The target was a response regulatory domain-containing protein from the FCB group.

Target sequence: MEKLFIILVEDQPEVLRAIASDLREFEDDFVIEECQSADEAWDVMKRAEERGGYVVLIVSDHVMPNQTGVEFLTRVHRDGRFRHTRKILLTGLATHQDTIRAINQAAIDQYIEKPWKRDDLVAKARRLITEYILENGFDYQSYQGVLDSAVLLQRMRNNP

Starting binder: MKLYTKEELKALLIEINEKELEARKKYGKGSPEFKKEYARLFGQEIKAIADNPEVFFEIIDDMN

Modelled complex:
């Protein structure tokens, strides 16, 4: 059985643990890796791929030493091994037209304004994980308990 | 629209990141002072990236 990974990237340990706590419902079906830097996350992602695993979702903060979240997620997007990986950026910024353009350039699937609400983070993660599972041919029935029912129904209508 | 060379954009992005980290350390997360400074700095960063997408991609590709 392939291992599916969720990568959390945040240099402040208390914040990193808060993100991991909020996403705990996924821990029985996904390997959650807590990373304190973009470089650590990159190494973990490469090891997962080398072992035949799949990086499904990255949740990254923006302000980090040496490499910002936008820089890191753009790097992920431009690597063919991780082209389909779903990406959430945690940022303290309100929406702006230039932000939308940069998000599209990095193929960031969702951004969430800090401070975030647990239910909002979980709902967005669930939707993106479900999209990944369906688009990449994994057996969604094995993950039914944590997938987004609305996404599943929409996919069935669009792929009769 | 401000266009940058690769060297100019890279230097700007490093400078902004350093200022974001300094503001976070100085004011603390969640403070009004940090939120104000971060909004200014992130806005500068995102505009520079959005206006210079191919240059930004070159910077990113060099990281590999």
């Amino acid at each position: 059985m392939e291992k599916l990974f969720i990568i959390l990237v945040e240099d402040q340990p208390e914040v990193l643990r808060a993100i991991a706590s909020d996403l705990r419902e996924f821990e029985d079906d996904f390997v959650i890796e807590e990373c304190q830097s973009a470089d650590e996350a990159w190494d973990v992602m490469k090891r997962a791929e080398e072992r035949g695993g799949y990086v499904v979702l990255i949740v990254s903060d923006h302000v980090m030493p040496n490499q910002t979240g936008v820089e890191f997620l753009t790097r992920v997007h431009r690597d063919g091994r991780f082209r389909h990986t779903r990406k959430i950026l945690l940022t303290g910024l309100a929406t702006h037209q230039d932000t939308i353009r940069a998000i599209n350039q990095a193929a960031i699937d969702q951004y969430i304004e800090k401070p975030w609400k647990r239910d909002d983070l979980v709902a967005k993660a669930r939707r993106l994980i479900t999209e990944y599972i369906l688009e990449n041919g994994f057996d969604y029935q094995s993950y039914q308990g944590v997938l987004d029912s609305a996404v599943l129904l929409q996919r069935m209508r669009n792929n009769p | 629209m401000k266009l940058y060379t690769k060297e100019e954009l890279k230097a700007l992005l490093i400078e902004i990141n350093e200022k974001e980290l300094e503001a976070r350390k100085k004011y603390g997360k969640g403070s009004p002072e940090f939120k104000k400074e971060y909004a200014r700095l992130f806005g500068q960063e995102i505009k520079a990236i959005a206006d210079n997408p191919e240059v930004f991609f070159e910077i990113i590709d060099d990281m590999n």

All structures here were computed, and every binding outcome was inferred from those models, not measured.

## Step 1: E45Y and F57A

Given E45Y and F57A, predicted binding stayed about level. In helix 2, binder E45 had hydrogen-bonded to target H62 and T68 but sat near the like-charged E71. Tyrosine lay against all three and V70, hydrogen-bonding to T68 and E71. In helix 3, alanine gave up most of F57's contact with target T74 and R78. Gain and loss may have cancelled, and the starting binder remained the parent sequence.

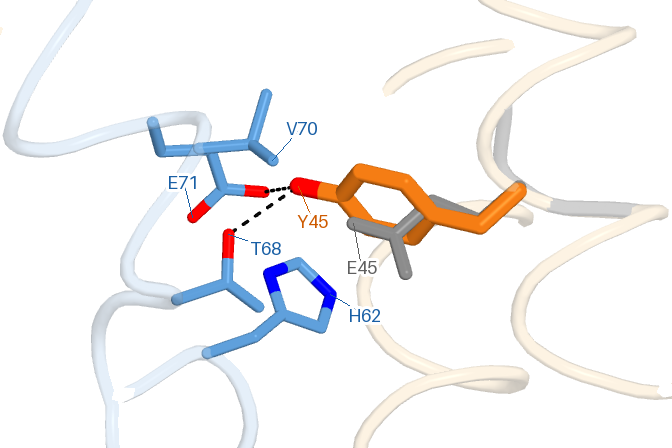
E45Y beside target H62, T68, V70 and E71, with the old side chain gray, the new one orange and target residues blue. Dashes in these pictures mark polar contacts in a single prediction; the description keeps to bonds found in a majority of the models.

## Step 2: L21A and F57E

With L21A and F57E made, the binder was predicted to bind far worse, and no reliable pose emerged. L21, in helix 1, had covered target V63, M64 and P65, while F57 had rested against T74 and R78. Stripping hydrophobic surface from both ends of the interface was probably too costly, and neither substitution was kept.

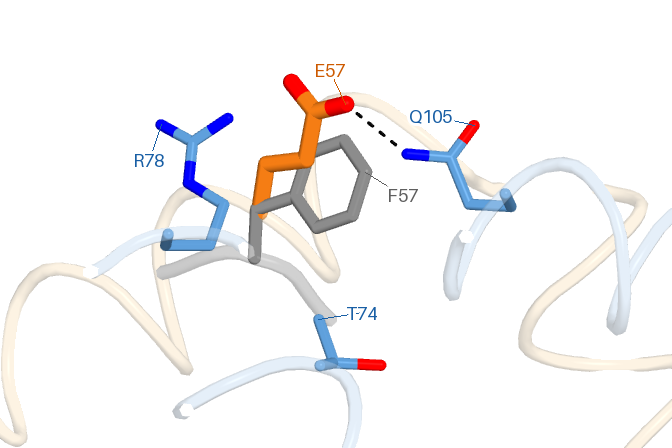
F57E with target T74, R78 and Q105.

## Step 3: I60S

Once I60S was in the sequence, expected affinity was far lower, and the complex could not be modelled with confidence. Binder I60 had nestled against target E71, T74 and R75. A small, polar serine presumably could not cover the nonpolar parts of those side chains, so isoleucine stayed.

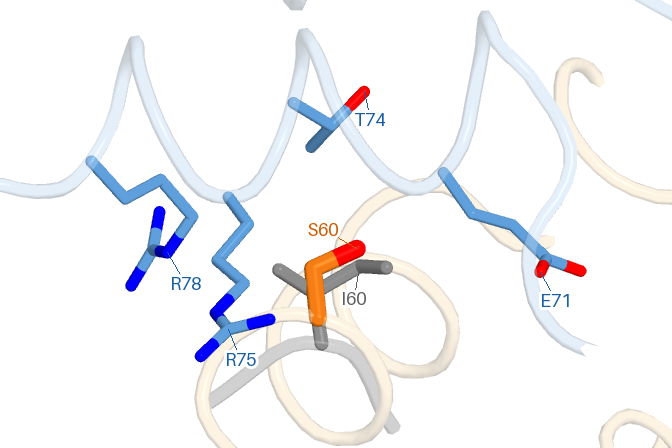
I60S with target E71, T74, R75 and R78.

## Step 4: E20F and I59V

E20F and I59V strengthened predicted binding. Binder E20 had touched only target V63, whereas phenylalanine reached H62 too, offering a ring to a patch that could plausibly use one. Position 59 had no consistent target contact before or after. Binder I46 also shifted from target D98 and A102 to I103. F20 was the likelier contributor, though it was not tested alone, and the pair entered the parent sequence.

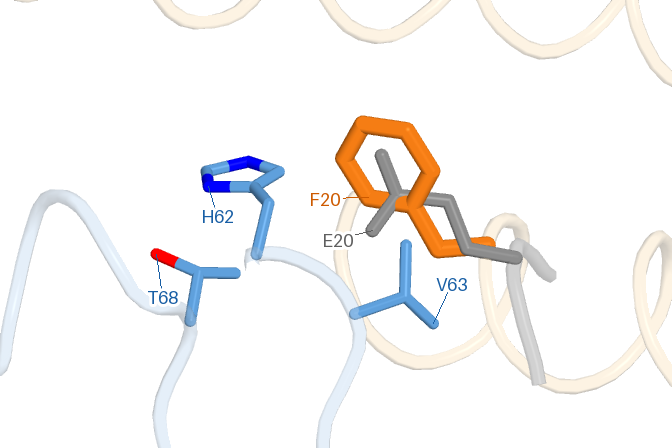
E20F with target H62, V63 and T68.

## Step 5: E45Y and F57A

Given E45Y and F57A on this new background, predicted binding rose. Y45 again replaced an acid near target E71 with a ring spanning H62, T68, V70 and E71, hydrogen-bonded to T68 and E71. A57 only grazed target R78 and Q105, but binder I60 reached R78 and the backbone of binder M63 hydrogen-bonded to R75. These contacts closely resembled those of step 1, so they did not explain why the pair helped only now. Both were carried forward.

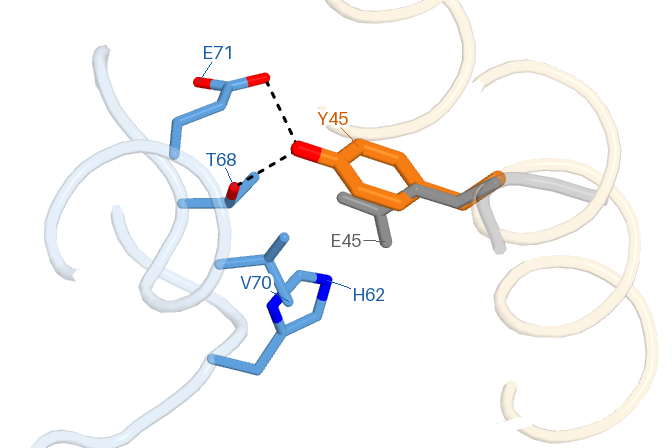
E45Y with target H62, T68, V70 and E71.

## Step 6: L13I and I49R

With L13I and I49R, the binder was expected to bind far worse, and its placement became uncertain. Binder L13 and I49 had only brushed target E71 and V70, respectively, so lost contacts explained little. A long, charged arginine may have fitted poorly where isoleucine had been, or disturbed the binder's own fold. The pair was dropped.

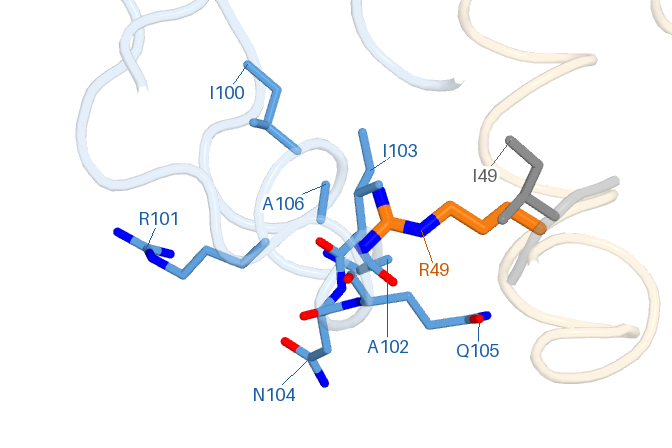
I49R, laid onto the parent's pose, with target residues I100 to A106.

## Step 7: F42V and D61N

Once F42V and D61N were in, computed affinity was far lower. Binder F42 had bridged target H62 and L93, but the shorter valine reached only L93. Neutral asparagine could not keep binder D61's salt bridge to target R78. Either loss could have mattered, and the parent sequence stood.

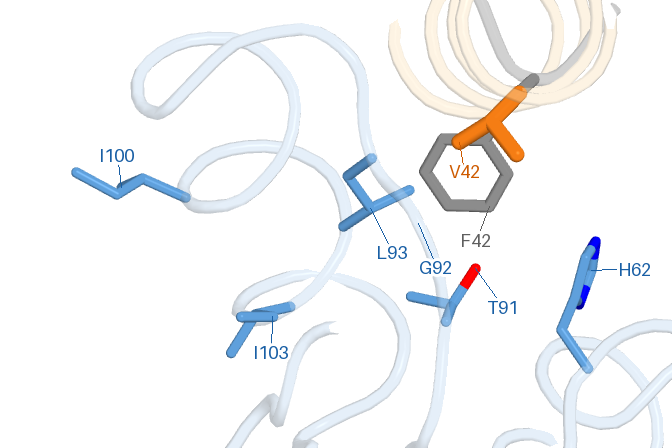
F42V with target H62, L93 and neighbouring residues.

## Step 8: N17R and I60L

N17R and I60L weakened predicted binding. Arginine lay along target N66 and T68 but lacked binder N17's hydrogen bond to the backbone of target M64. Leucine kept target E71 and T74 while losing R75 and R78, suggesting that shape mattered at position 60 as well as hydrophobicity. Neither was retained.

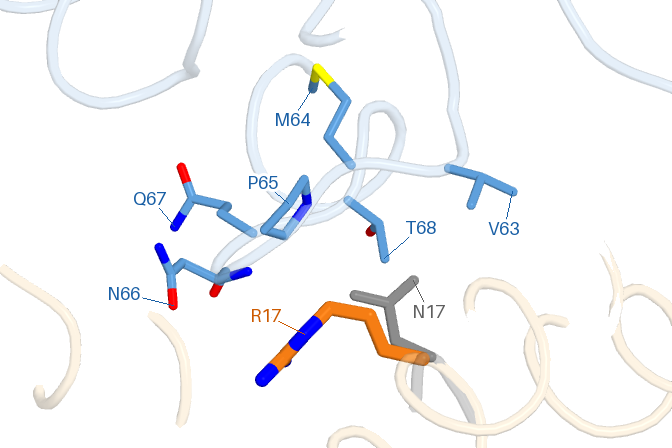
N17R with the target loop from V63 to T68.

## Step 9: L21A and A57V

Given L21A and A57V, predicted binding dropped sharply. Alanine had no lasting contact where binder L21 had met target V63 and P65. Valine made fuller contact with target R78 and Q105, although binder I60 lost R78. As in step 2, shortening L21 was a likely but unisolated cause, and the pair was discarded.

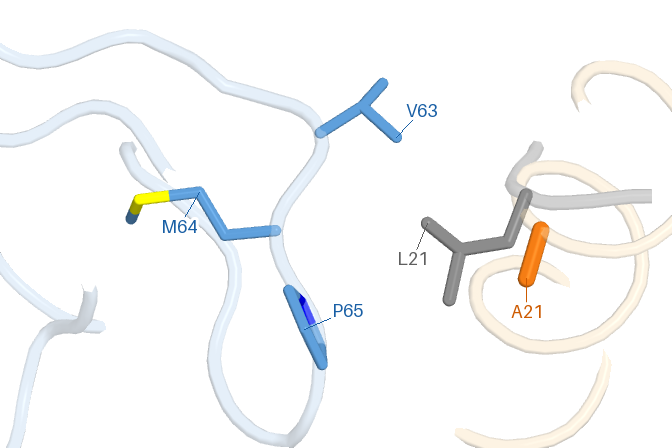
L21A with target V63, M64 and P65.

## Step 10: K29L and I60Y

With K29L and I60Y made, the binder was predicted to bind far worse and had no dependable pose. Leucine removed the charge that binder K29, in a loop, had paired with target E14. Tyrosine may have been too bulky for I60's place among target E71, T74, R75 and R78. The parent sequence was unchanged.

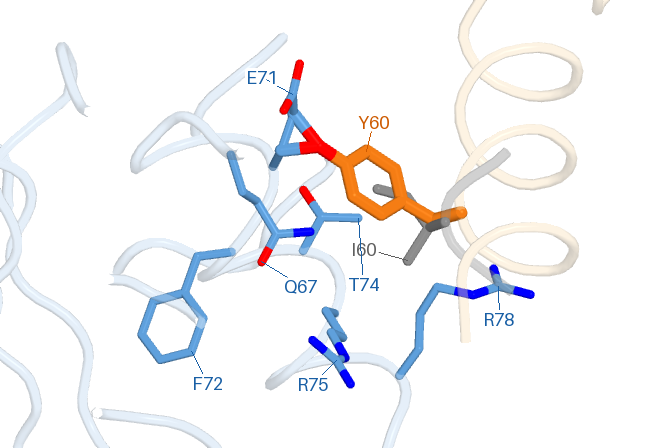
I60Y with target E71, T74, R75 and R78.

## Step 11: L13Y and F20W

Once L13Y and F20W were in the sequence, expected affinity was much lower. W20 met target H62 and V63 just as F20 had. Y13 pressed against target E71, which leucine had hardly reached, while binder Y45 lost its packing there. The larger rings may have crowded Y45, though the contacts accounted poorly for so large a fall. Both were set aside.

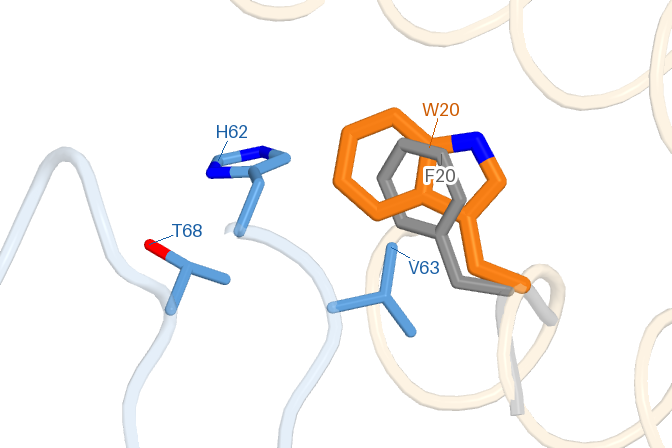
F20W with target H62, V63 and T68.

## Step 12: L13S and N17D

L13S and N17D greatly weakened predicted binding. S13 gained a hydrogen bond to target E71, but binder Y45 again lost its packing there. D17 still touched target T68 yet lost the bond to the M64 backbone, plausibly because aspartate lacks asparagine's amide donor. Neither was kept.

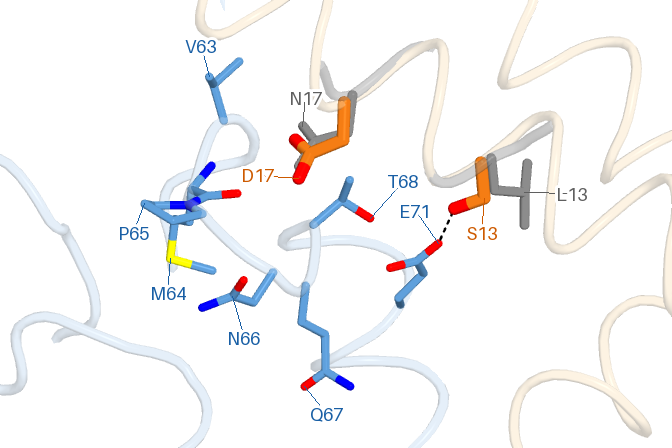
N17D and L13S with target residues V63 to T68 and E71.

## Step 13: L21N and R24L

Given L21N and R24L, computed binding fell steeply. Polar N21 only skimmed the target V63 to P65 stretch. Binder R24 had formed a salt bridge with target D11, leaned on Q12 and hydrogen-bonded to the V63 backbone, and leucine retained just a faint touch on Q12. Binder K29 traded target E14 for salt bridges with target E10 and D61, evidently without compensating. The pair was dropped.

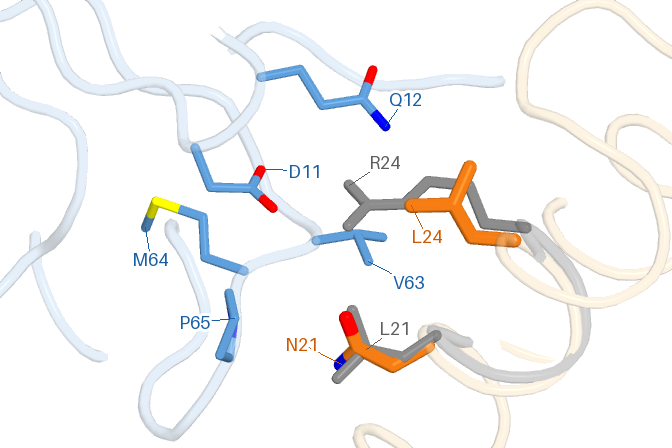
L21N and R24L with target D11, Q12, V63, M64 and P65.

## Step 14: K29S

With K29S alone, the binder was predicted to bind better. Serine gave up the salt bridge to target E14 and scarcely reached Q12. Elsewhere, binder K35 gained a salt bridge to target E113, and binder A50 met target A102. The smaller loop residue may have let helix 2 settle differently, since its own contacts did not explain the gain. S29 joined the parent sequence.

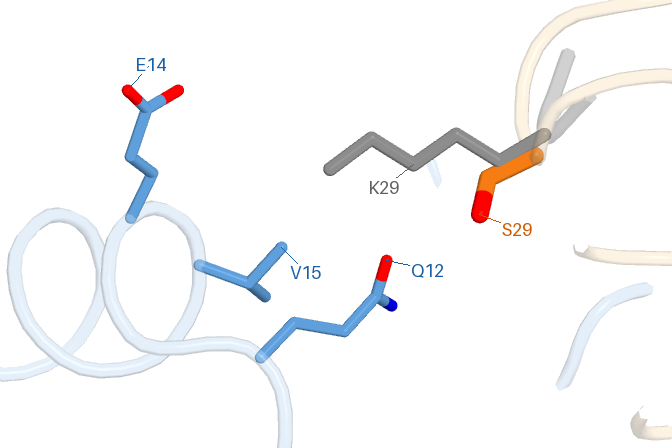
K29S with target Q12, E14 and V15.

## Step 15: F20P

Once F20P was in, predicted affinity was far lower. Proline kept target V63 but lost H62, and the salt bridge from binder K35 to target E113 disappeared. Besides removing the ring, proline probably strained helix 1, as it cannot donate a backbone hydrogen bond. F20 stayed.

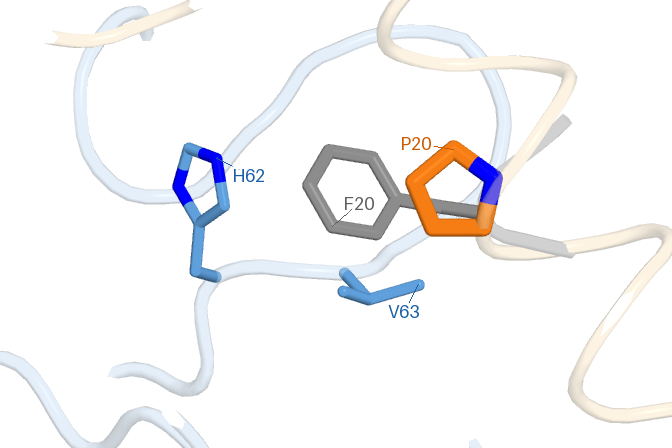
F20P with target H62 and V63.

## Step 16: L21F and A57K

L21F and A57K severely weakened expected binding. F21 touched the same target residues as leucine, V63, M64 and P65, while K57 brought a positive charge up against target R78. Repulsion there or excess bulk at position 21 could have been responsible, and neither substitution was retained.

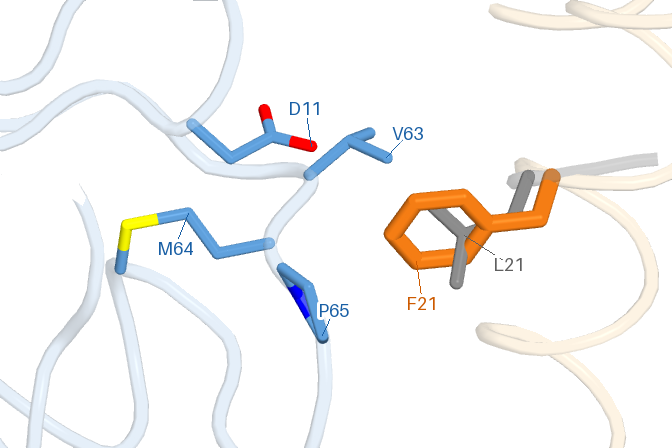
L21F with target D11, V63, M64 and P65.

## Step 17: N17M and F56E

Given N17M and F56E, predicted binding dropped a long way, leaving no trustworthy pose. Methionine could not reproduce binder N17's hydrogen bond to the target M64 backbone. Glutamate replaced a ring that had lain against target E71 and T74, and probably set acid against acid. Both were discarded.

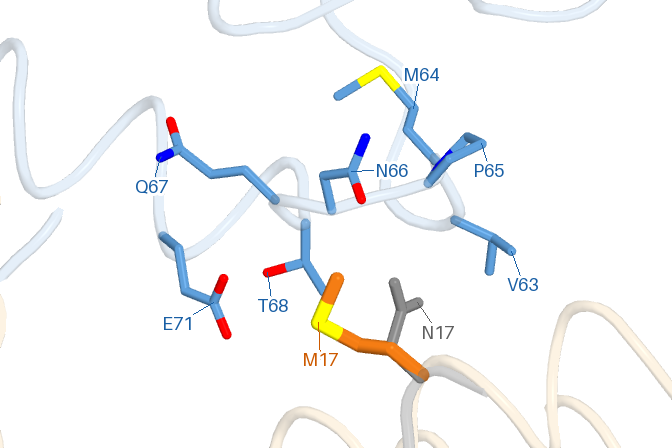
N17M, laid onto the parent's pose, with target residues V63 to T68 and E71.

## Step 18: Y38M

With Y38M made, the binder was expected to bind far worse. Binder Y38, in helix 2, had spanned target V63, T91, G92 and L93 and hydrogen-bonded to the G92 backbone. Methionine kept only V63, and the binder's links to target A102, Q105 and E113 also went. Tyrosine's broad ring and hydroxyl apparently helped seat the whole helix, and it stayed.

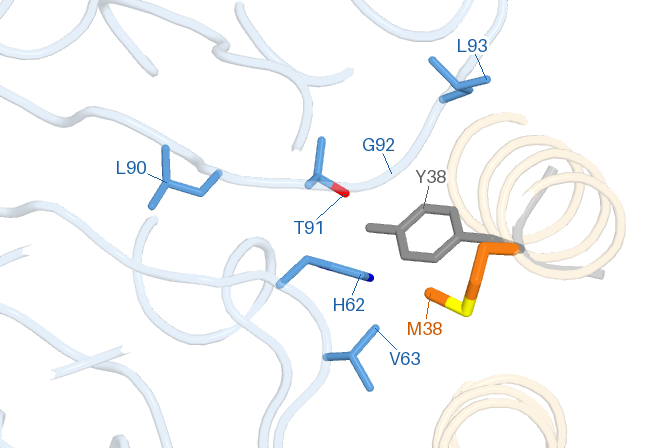
Y38M with target H62, V63 and L90 to L93.

## Step 19: L21Y

Once L21Y was in the sequence, computed affinity was far lower. Tyrosine kept target V63, M64 and P65 and added a hydrogen bond to D11, but binder R24 lost its bond to the V63 backbone. The ring may have displaced that arginine. Taken with the alanine, asparagine and phenylalanine variants, this suggested a site suited to leucine's size and character, and L21 was retained.

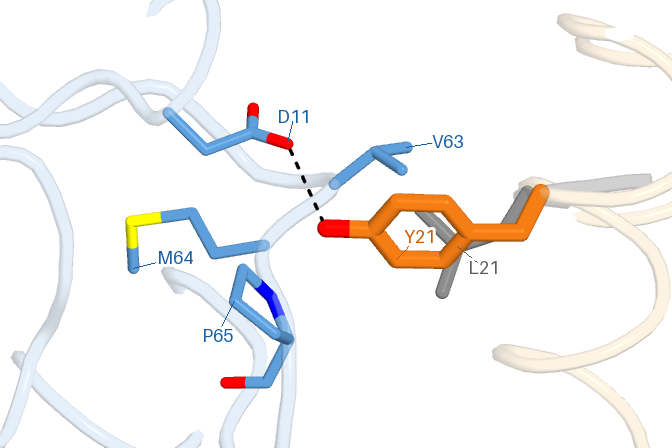
L21Y with target D11, V63, M64 and P65.

## What the target wanted

The best design was the parent sequence from step 14, carrying E20F, K29S, E45Y, F57A and I59V. It had a confidently modelled interface and was predicted to bind far better than the starting binder.

Final binder: MKLYTKEELKALLIEINEKFLEARKKYGSGSPEFKKEYARLFGQYIKAIADNPEVFAEVIDDMN

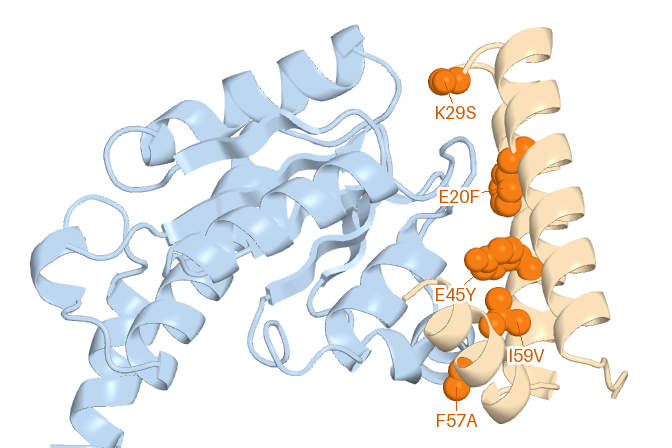
The final complex, with the target pale blue, the binder pale orange and side chains that differ from the start as orange spheres.

Around the target's H62 to T68 loop, the predictions favored phenylalanine at binder position 20 and leucine at 21, flanked by N17 and R24 to hydrogen-bond with the loop's backbone. R24 also paired with target D11. In helix 2 they favored aromatic residues: Y38 over target T91 to L93, F42 between H62 and L93, and Y45 against T68 and E71. Along the target's E71 to R78 helix, they favored binder F56, the branched I60 and an acidic D61 facing R78. Small residues served well at binder positions 29 and 57. The evidence was clearest for positions 20, 21, 29, 38 and 60, each of which was changed alone, while the rest came from paired substitutions.

The predictions argued against shrinking or enlarging binder L21 and I60, putting proline in helix 1, or giving up hydrogen bonds to the target backbone. They also suggested keeping acids away from target E71 and bases away from R78. A new hydrogen bond or salt bridge did not rescue designs that disturbed these established contacts.